The most distinctive residue of this site is a histidine on a loop, close to two more histidines on neighbouring helices. Each ring can donate or accept a hydrogen bond and also offers a flat face for packing. They belong to the target, a heme iron utilization protein from Opitutae, or possibly one domain of it.

Target sequence: MSTPESPLSSQDIARIIGHMNEDHADSVLAYAQHFGRLPEASAAQIVKLDADSLTMNAQIGNDSKTIKVPFGHSLESAHDAHMTMVQMSKAAKRALADKA

Starting design, an 89-residue minibinder: SKEKYDKLIKKLEKVKQKVPEELAKLVEALIKVVIEAKKNGAKAMLKKVEEYVKIIKEEAKKENLSEDIANAVDGALFLVGLAFEKMSQ

This is the structural model for those sequences.
């Protein structure tokens, strides 16, 4: 599947990143706190995404840390990406609430 | 092809049936814009699609939607916006 028929175009990726950072910043922060194991993070943004993982920068005090989080499957479409982001958000927010 | 528009319209109609009346009116307006784009091309309607997507997002925040319904609205708007960006090129 290294063919030109990649399931996510560069336009798809940019739109997913923009959507999550603009409309779901709370979810992105939860990803960093839970999946990135950075409970002290105060902010995070997705900076890279491919079919297998996302990469974010998280703020911890005056520092920034880069985290790569695998999806656990290869994304098949922009729809799959959105569904995956939703499922990750639910998992992260639930885990953070339970840890309290 | 026109099949892409029909898939978007069907998805929006399902969302319309699940949301409160005020939000449903806005989703119906977006459906009409997508139908017009099916006739006249996505590029002609891109600005209107973007405007209604923004308006629906703002109204959805006010409605205290259940998590599942809010996610369905968010997903439908995301896919419509992406599809129109691609079809407008």
């Amino acid at each position: 599947m290294s063919t030109p028929e990649s399931p996510l175009s560069s336009q798809d990726i940019a739109r997913i990143i923009g959507h999550m950072n603009e409309d779901h910043a709370d979810s992105v922060l939860a990803y960093a706190q839970h999946f990135g194991r950075l409970p002290e993070a105060s902010a995070a943004q997705i900076v890279k995404l491919d079919a297998d993982s996302l990469t974010m920068n998280a703020q911890i005090g005056n520092d920034s840390k880069t985290i790569k989080v695998p999806f656990g499957h290869s994304l098949e479409s922009a729809h799959d990406a959105h569904m995956t982001m939703v499922q990750m958000s639910k998992a992260a927010k639930r885990a953070l609430a339970d840890k309290a | 092809s026109k099949e892409k528009y029909d898939k978007l319209i069907k998805k929006l109609e399902k969302v319309k049936q699940k949301v409160p009346e005020e939000l449903a009116k806005l989703v119906e307006a977006l459906i009409k814009v997508v139908i017009e784009a099916k006739k006249n091309g996505a590029k002609a309607m891109l600005k209107k699609v973007e405007e209604y997507v923004k308006i629906i997002k703002e109204e959805a925040k006010k409605e205290n939607l259940s998590e599942d319904i809010a996610n369905a609205v968010d997903g439908a708007l995301f896919l419509v916006g992406l599809a129109f960006e691609k079809m407008s090129q």

None of these binders has been made or tested; all structures and binding effects are computed.

The loop histidine is the target's H24, and its neighbours are H19 and H82. The binder meets this site mainly through helix 4. Every mutation below is in the binder, and each variant is compared with the template, the best design up to that point.

## Variant 1: E28Q, M45L

With E28Q and M45L installed, the binder is predicted to be about equivalent. Position 28 in helix 2 loses a charge, and position 45 in helix 3 trades one hydrophobic side chain for another. Neither has a steady target contact before or after. The starting design remains the template.

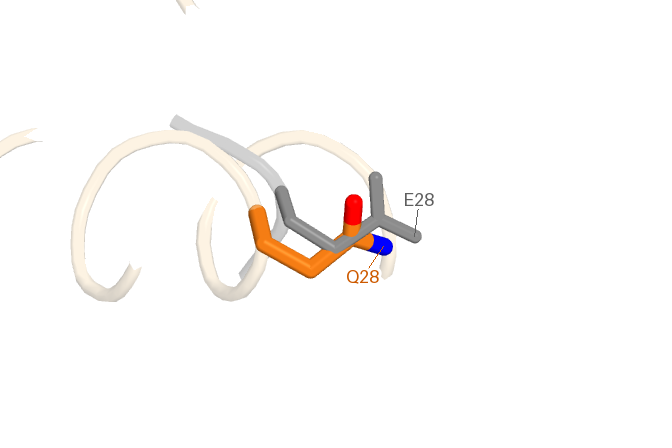
E28Q, with no target residue near enough to draw; in close-ups the old side chain is gray, the new one orange and target residues blue. The close-ups each come from a single predicted structure, whose polar contacts are dashed; some don't hold up in repeat predictions, and the text doesn't count them.

## Variant 2: N71R, L82P, E85P, K86R

The modelled interaction of the N71R, L82P, E85P, K86R variant loses a great deal of strength, and no reliable bound structure emerges. In the template, N71 rests on target V86 and L82 on target D12 and R15. E85 and K86 form salt bridges with target R15 and D12, respectively. Proline lacks the backbone NH that a helix needs, so two prolines plausibly distort helix 4, though the arginines may contribute. The template stands.

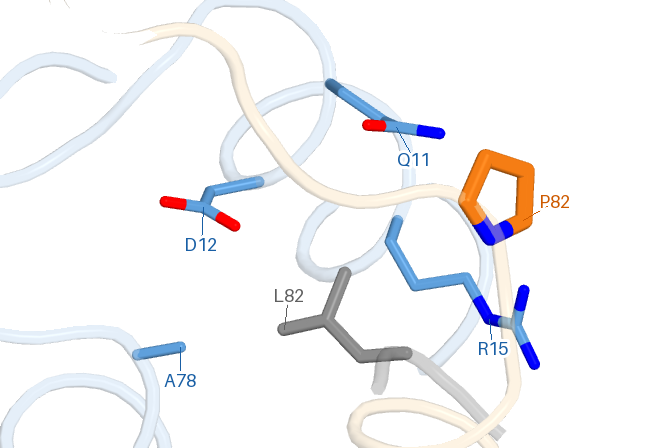
L82P laid onto the template's pose, beside target Q11, D12, R15 and A78.

## Variant 3: E51K

Under E51K, predicted affinity hardly moves. This helix 3 position has no lasting target contact with either charge. Binder L79 picks up packing against target A78, without evident benefit, and the mutation is not kept.

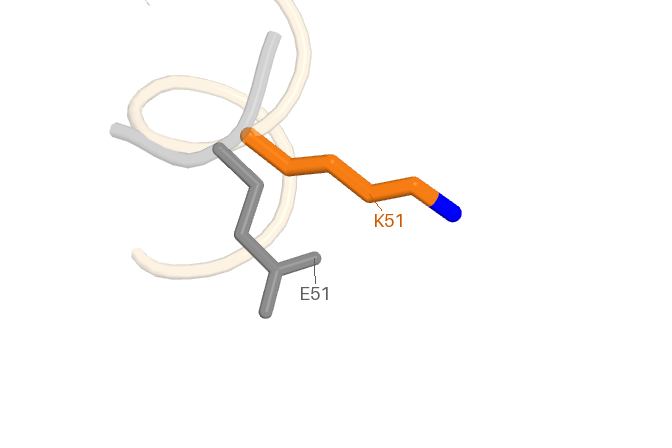
E51K, with no target residue within drawing range.

## Variant 4: E3K, V80T

With E3K and V80T installed, the binder is predicted to be superior. Neither position 3 in helix 1 nor position 80 in helix 4 steadily touches the target, before or after. Target A78 changes partners, from binder F78 to L79, but that L79 contact also appeared in variant 3. The contacts do not explain the gain. Both mutations enter the template.

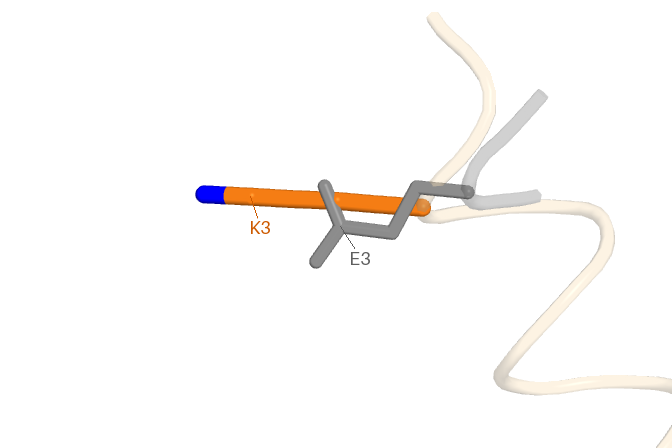
E3K, with no target residue close enough to show.

## Variant 5: E50Q

The E50Q variant gains predicted strength over the template. Glutamine keeps roughly the shape of glutamate while dropping its charge, and neither holds a target contact from this helix 3 position. Any effect is presumably indirect, perhaps through the binder's charge balance. E50Q is carried forward.

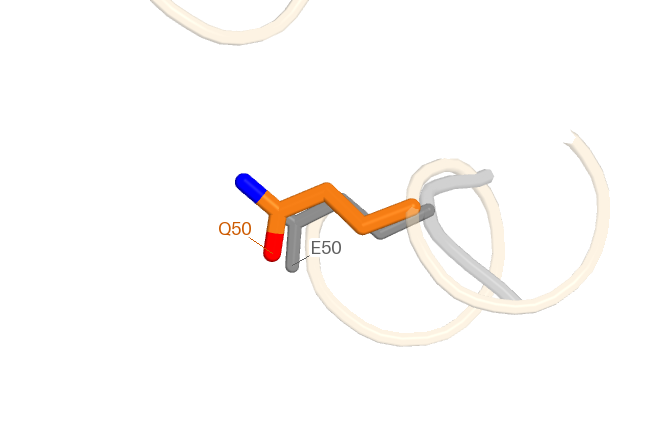
E50Q, with no target residue near enough to appear.

## Variant 6: A83G, S88A

Under A83G and S88A, computed affinity stays about the same. Both lie in helix 4, but neither the old nor the new residues engage the target steadily. The template is unchanged.

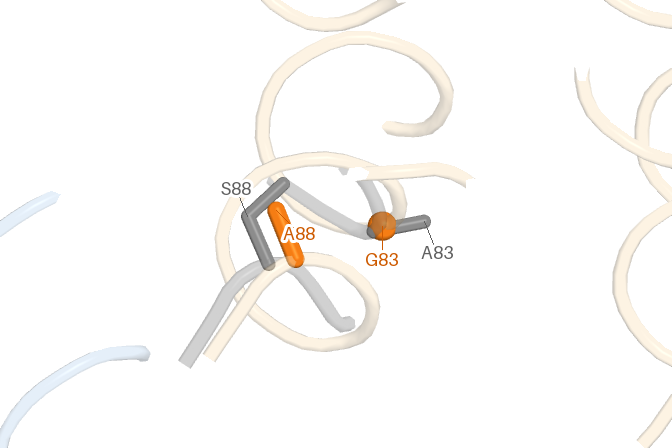
A83G and S88A, with no target residue in drawing range.

## Variant 7: F78L

With F78L installed, the binder is predicted to be inferior. The template's F78, in helix 4, lies against target R15, I16, H19 and H82. Leucine retains only the two histidines, and a new hydrogen bond from binder E85 to target Q11 does not make up the difference. The broad aromatic ring probably covers a surface that leucine cannot span. F78 stays.

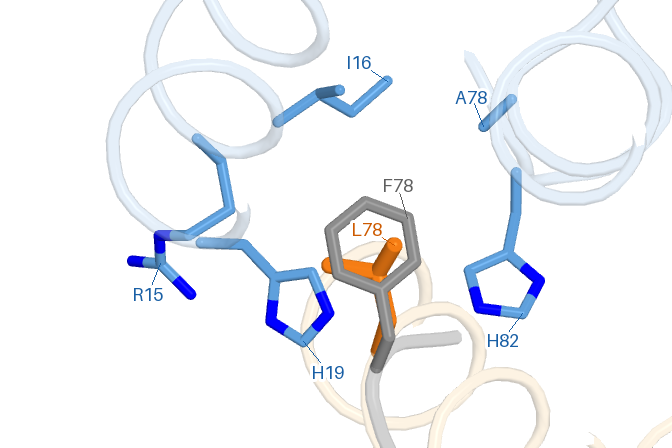
F78L among target R15, I16, H19, A78 and H82.

## Variant 8: K11L, L77S, A83G, F84L

The K11L, L77S, A83G, F84L variant gains strength in the prediction. K11, in helix 1, only grazes target H79, and leucine makes no steady contact. The three helix 4 positions have none before or after. Binder E85 gains its hydrogen bond to target Q11, so helix 4 may sit a little differently, but that bond also accompanied F78L. No single mutation can take the credit, and all four join the template.

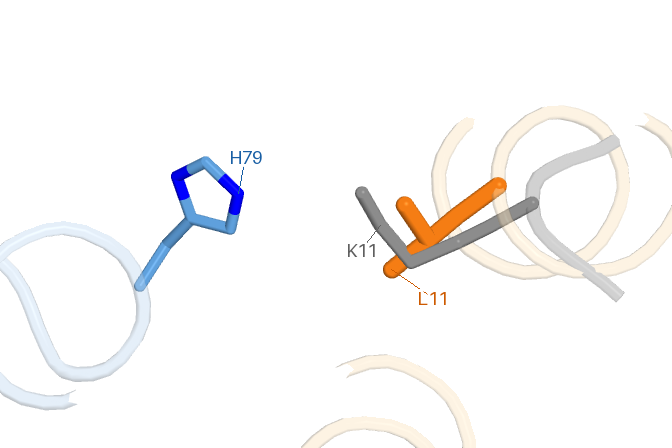
K11L near target H79.

## Variant 9: E67Y, L82F

Under E67Y and L82F, predicted affinity falls steeply. Like E67, Y67 packs against target K90, and it adds a hydrogen bond to target S89. F82 keeps leucine's contacts with target D12 and R15 and also reaches A78. Binder E85 now leans on target R15 but loses its bond to Q11. Added contacts thus need not mean a better design. Lost charge near the lysine or excess bulk at 82 could be responsible. Neither mutation is kept.

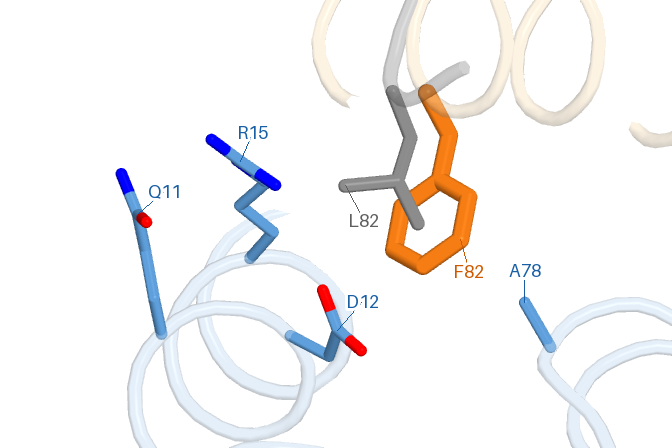
L82F beside target Q11, D12, R15 and A78.

## Variant 10: E67V

With E67V installed, the binder is predicted to be far inferior, and its placement on the target becomes uncertain. This single change removes the helix 4 glutamate that lies against target K90. Valine, like the tyrosine before it, has no negative charge, suggesting that an acid suits this spot. Its short, branched side chain is also less favorable in a helix. E67 stays.

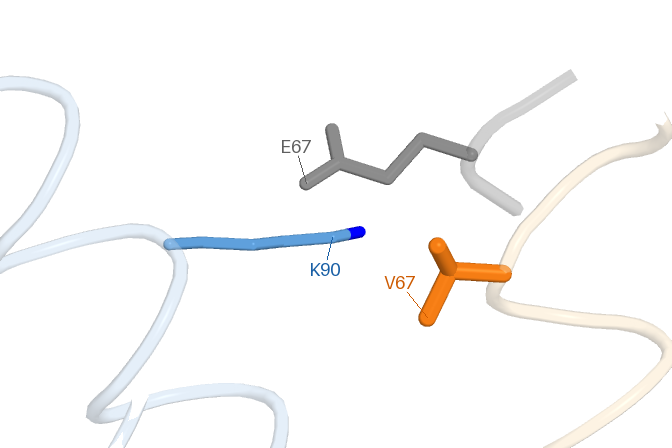
E67V laid onto the template's pose, next to target K90.

## Variant 11: V15T, N71E, A72L, S77L

The V15T, N71E, A72L, S77L variant loses predicted strength against the template. E71 preserves asparagine's packing on target V86 and adds a salt bridge to target K90, while binder E85 loses its hydrogen bond to target Q11. Positions 15, 72 and 77 make no steady target contact either way. The added acid may crowd binder E67 and D68, or the other changes, including the return to L77, may disturb the fold. The template stands.

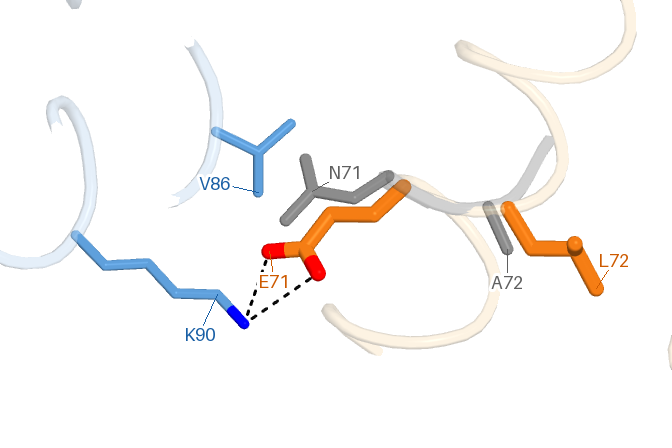
N71E and A72L, with target V86 and K90.

## Variant 12: E67V, L79F

Under E67V and L79F, modelled affinity drops sharply, leaving no trustworthy pose. In the template, E67 meets target K90 and L79 nestles against target A78 and H79. Phenylalanine might be too large there, but E67V alone causes a similar fall, so this says little about L79F. Both are discarded.

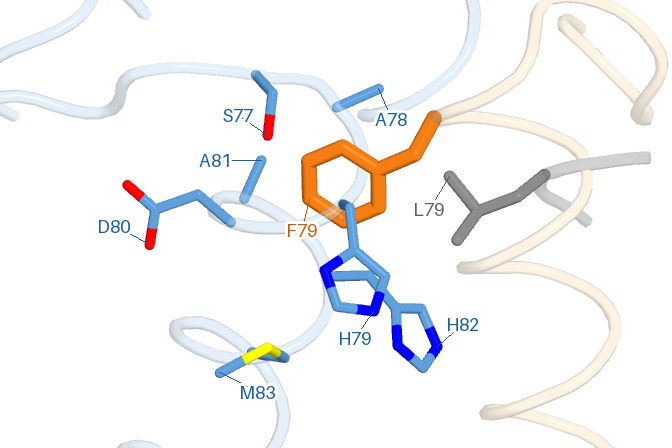
L79F laid onto the template's pose, among target residues including A78, H79 and H82.

## Variant 13: D74T, G75Q, L79N, E85Y

With D74T, G75Q, L79N and E85Y installed, the binder is predicted to be much inferior, with no dependable binding position. The template's D74 hydrogen-bonds to target H19, H24 and H82, which a threonine is unlikely to match. G75Q adds bulk where glycine just brushes target H82, L79N makes a hydrophobic contact polar, and E85Y removes the charge paired with target R15. Any of these helix 4 changes could contribute, and none is retained.

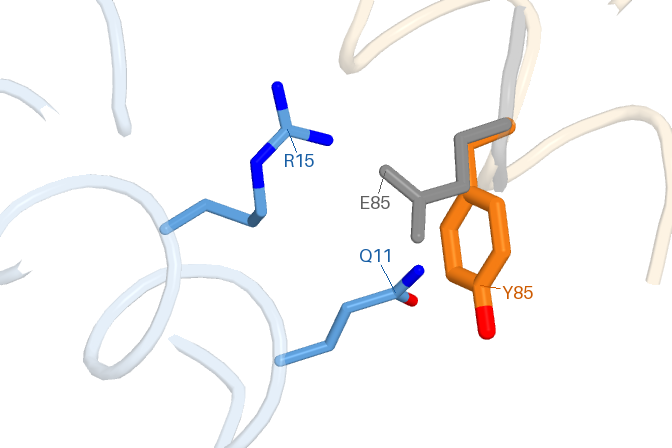
E85Y laid onto the template's pose, beside target Q11 and R15.

## Variant 14: G75A, F78Y, E85A, K86M

The computed interaction of the G75A, F78Y, E85A, K86M variant weakens greatly, and its pose is unresolved. E85A and K86M remove the charges that pair with target R15 and D12. G75A adds a methyl near target H82, and F78Y adds a hydroxyl to the ring lying on target R15, I16 and H19. Lost salt bridges and crowding are both plausible causes. The template is unchanged.

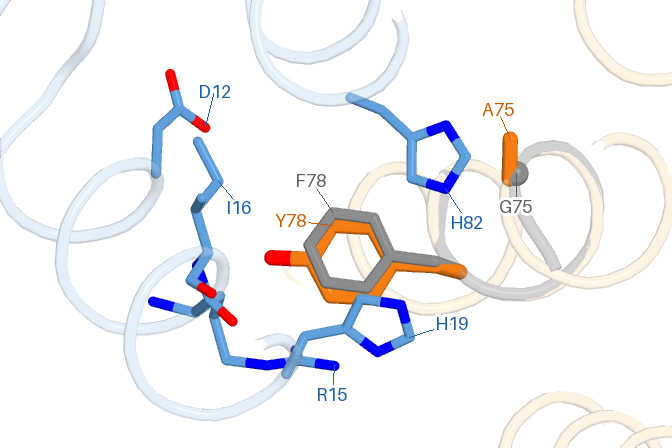
F78Y and G75A laid onto the template's pose, with target D12, R15, I16, H19 and H82.

## Variant 15: D74Y

Under D74Y, predicted affinity moves far downward, and no convincing complex forms. Aspartate's compact carboxylate bonds with all three histidines, target H19, H24 and H82, despite the like charge of target D23 nearby. Tyrosine is neutral and much larger, so it probably can neither fit the space nor reproduce those bonds. D74 stays.

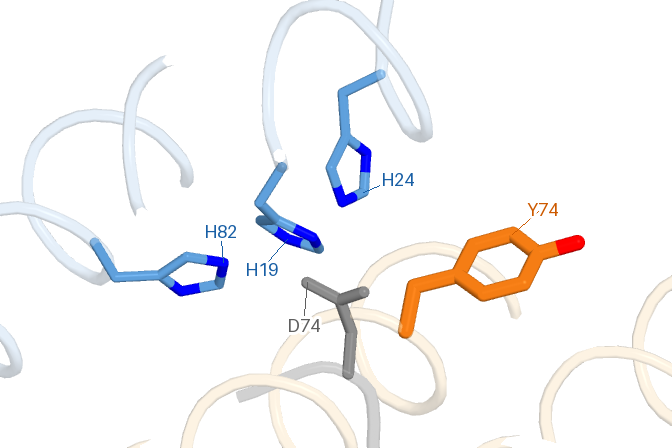
D74Y among target H19, H24 and H82.

## Variant 16: N71D, G75K, L79S, L82F

With N71D, G75K, L79S and L82F installed, the binder is predicted to be far inferior, again without a reliable pose. N71D puts a charge beside target V86, and G75K a long side chain beside target H82. L79S shrinks the residue covering target A78 and H79, while L82F enlarges the one on target D12 and R15. Helix 4 may no longer fit the surface, though the effects cannot be separated. None is kept.

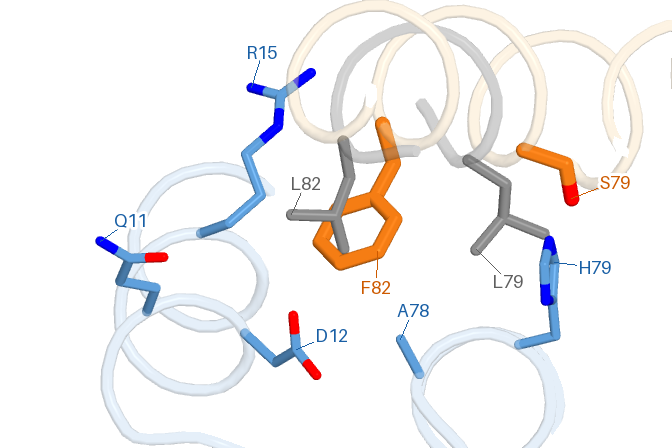
L82F and L79S with target Q11, D12, R15, A78 and H79.

## What the target asks of a binder

The best design is variant 8, which carries E3K, K11L, E50Q, L77S, V80T, A83G and F84L. It is predicted to bind far better than the start, with a confidently modelled interface, although none of these new side chains steadily touches the target.

Final sequence: SKKKYDKLIKLLEKVKQKVPEELAKLVEALIKVVIEAKKNGAKAMLKKVQEYVKIIKEEAKKENLSEDIANAVDGASFLTGLGLEKMSQ

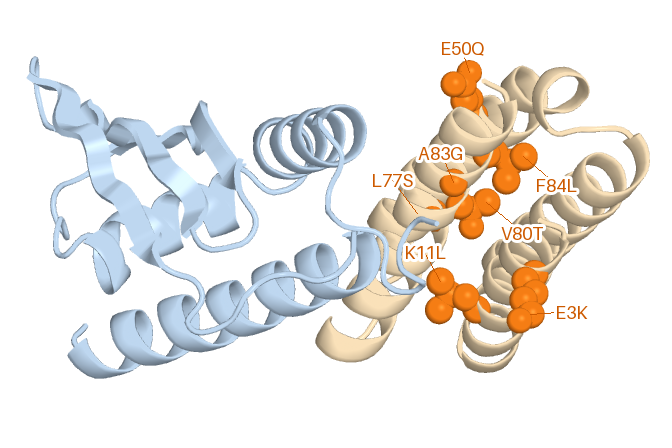
The final complex, with the target pale blue, the binder pale orange and side chains that differ from the start as orange spheres.

The predictions favor keeping the contact face of helix 4 and refining the positions around it. Single mutations give the clearest support to three binder residues: a small acid at 74 for the target's histidine cluster, an aromatic ring at 78 against target R15, I16 and H19, and a glutamate at 67 beside target K90.

With less direct evidence, they favor glycine at 75, leucines at 79 and 82, and a neutral asparagine at 71 against target V86. Charges are paired along the interface: binder K57 with target D23, D68 with K90, E85 with R15 and K86 with D12. Binder E85 and Q89 also hydrogen-bond to target Q11.

The predictions argue against bulk at 74, a smaller side chain at 78 and loss of the acid at 67. More tentatively, they disfavor prolines in helix 4, larger residues at 75 or 82, and removal of the charges at 85 and 86.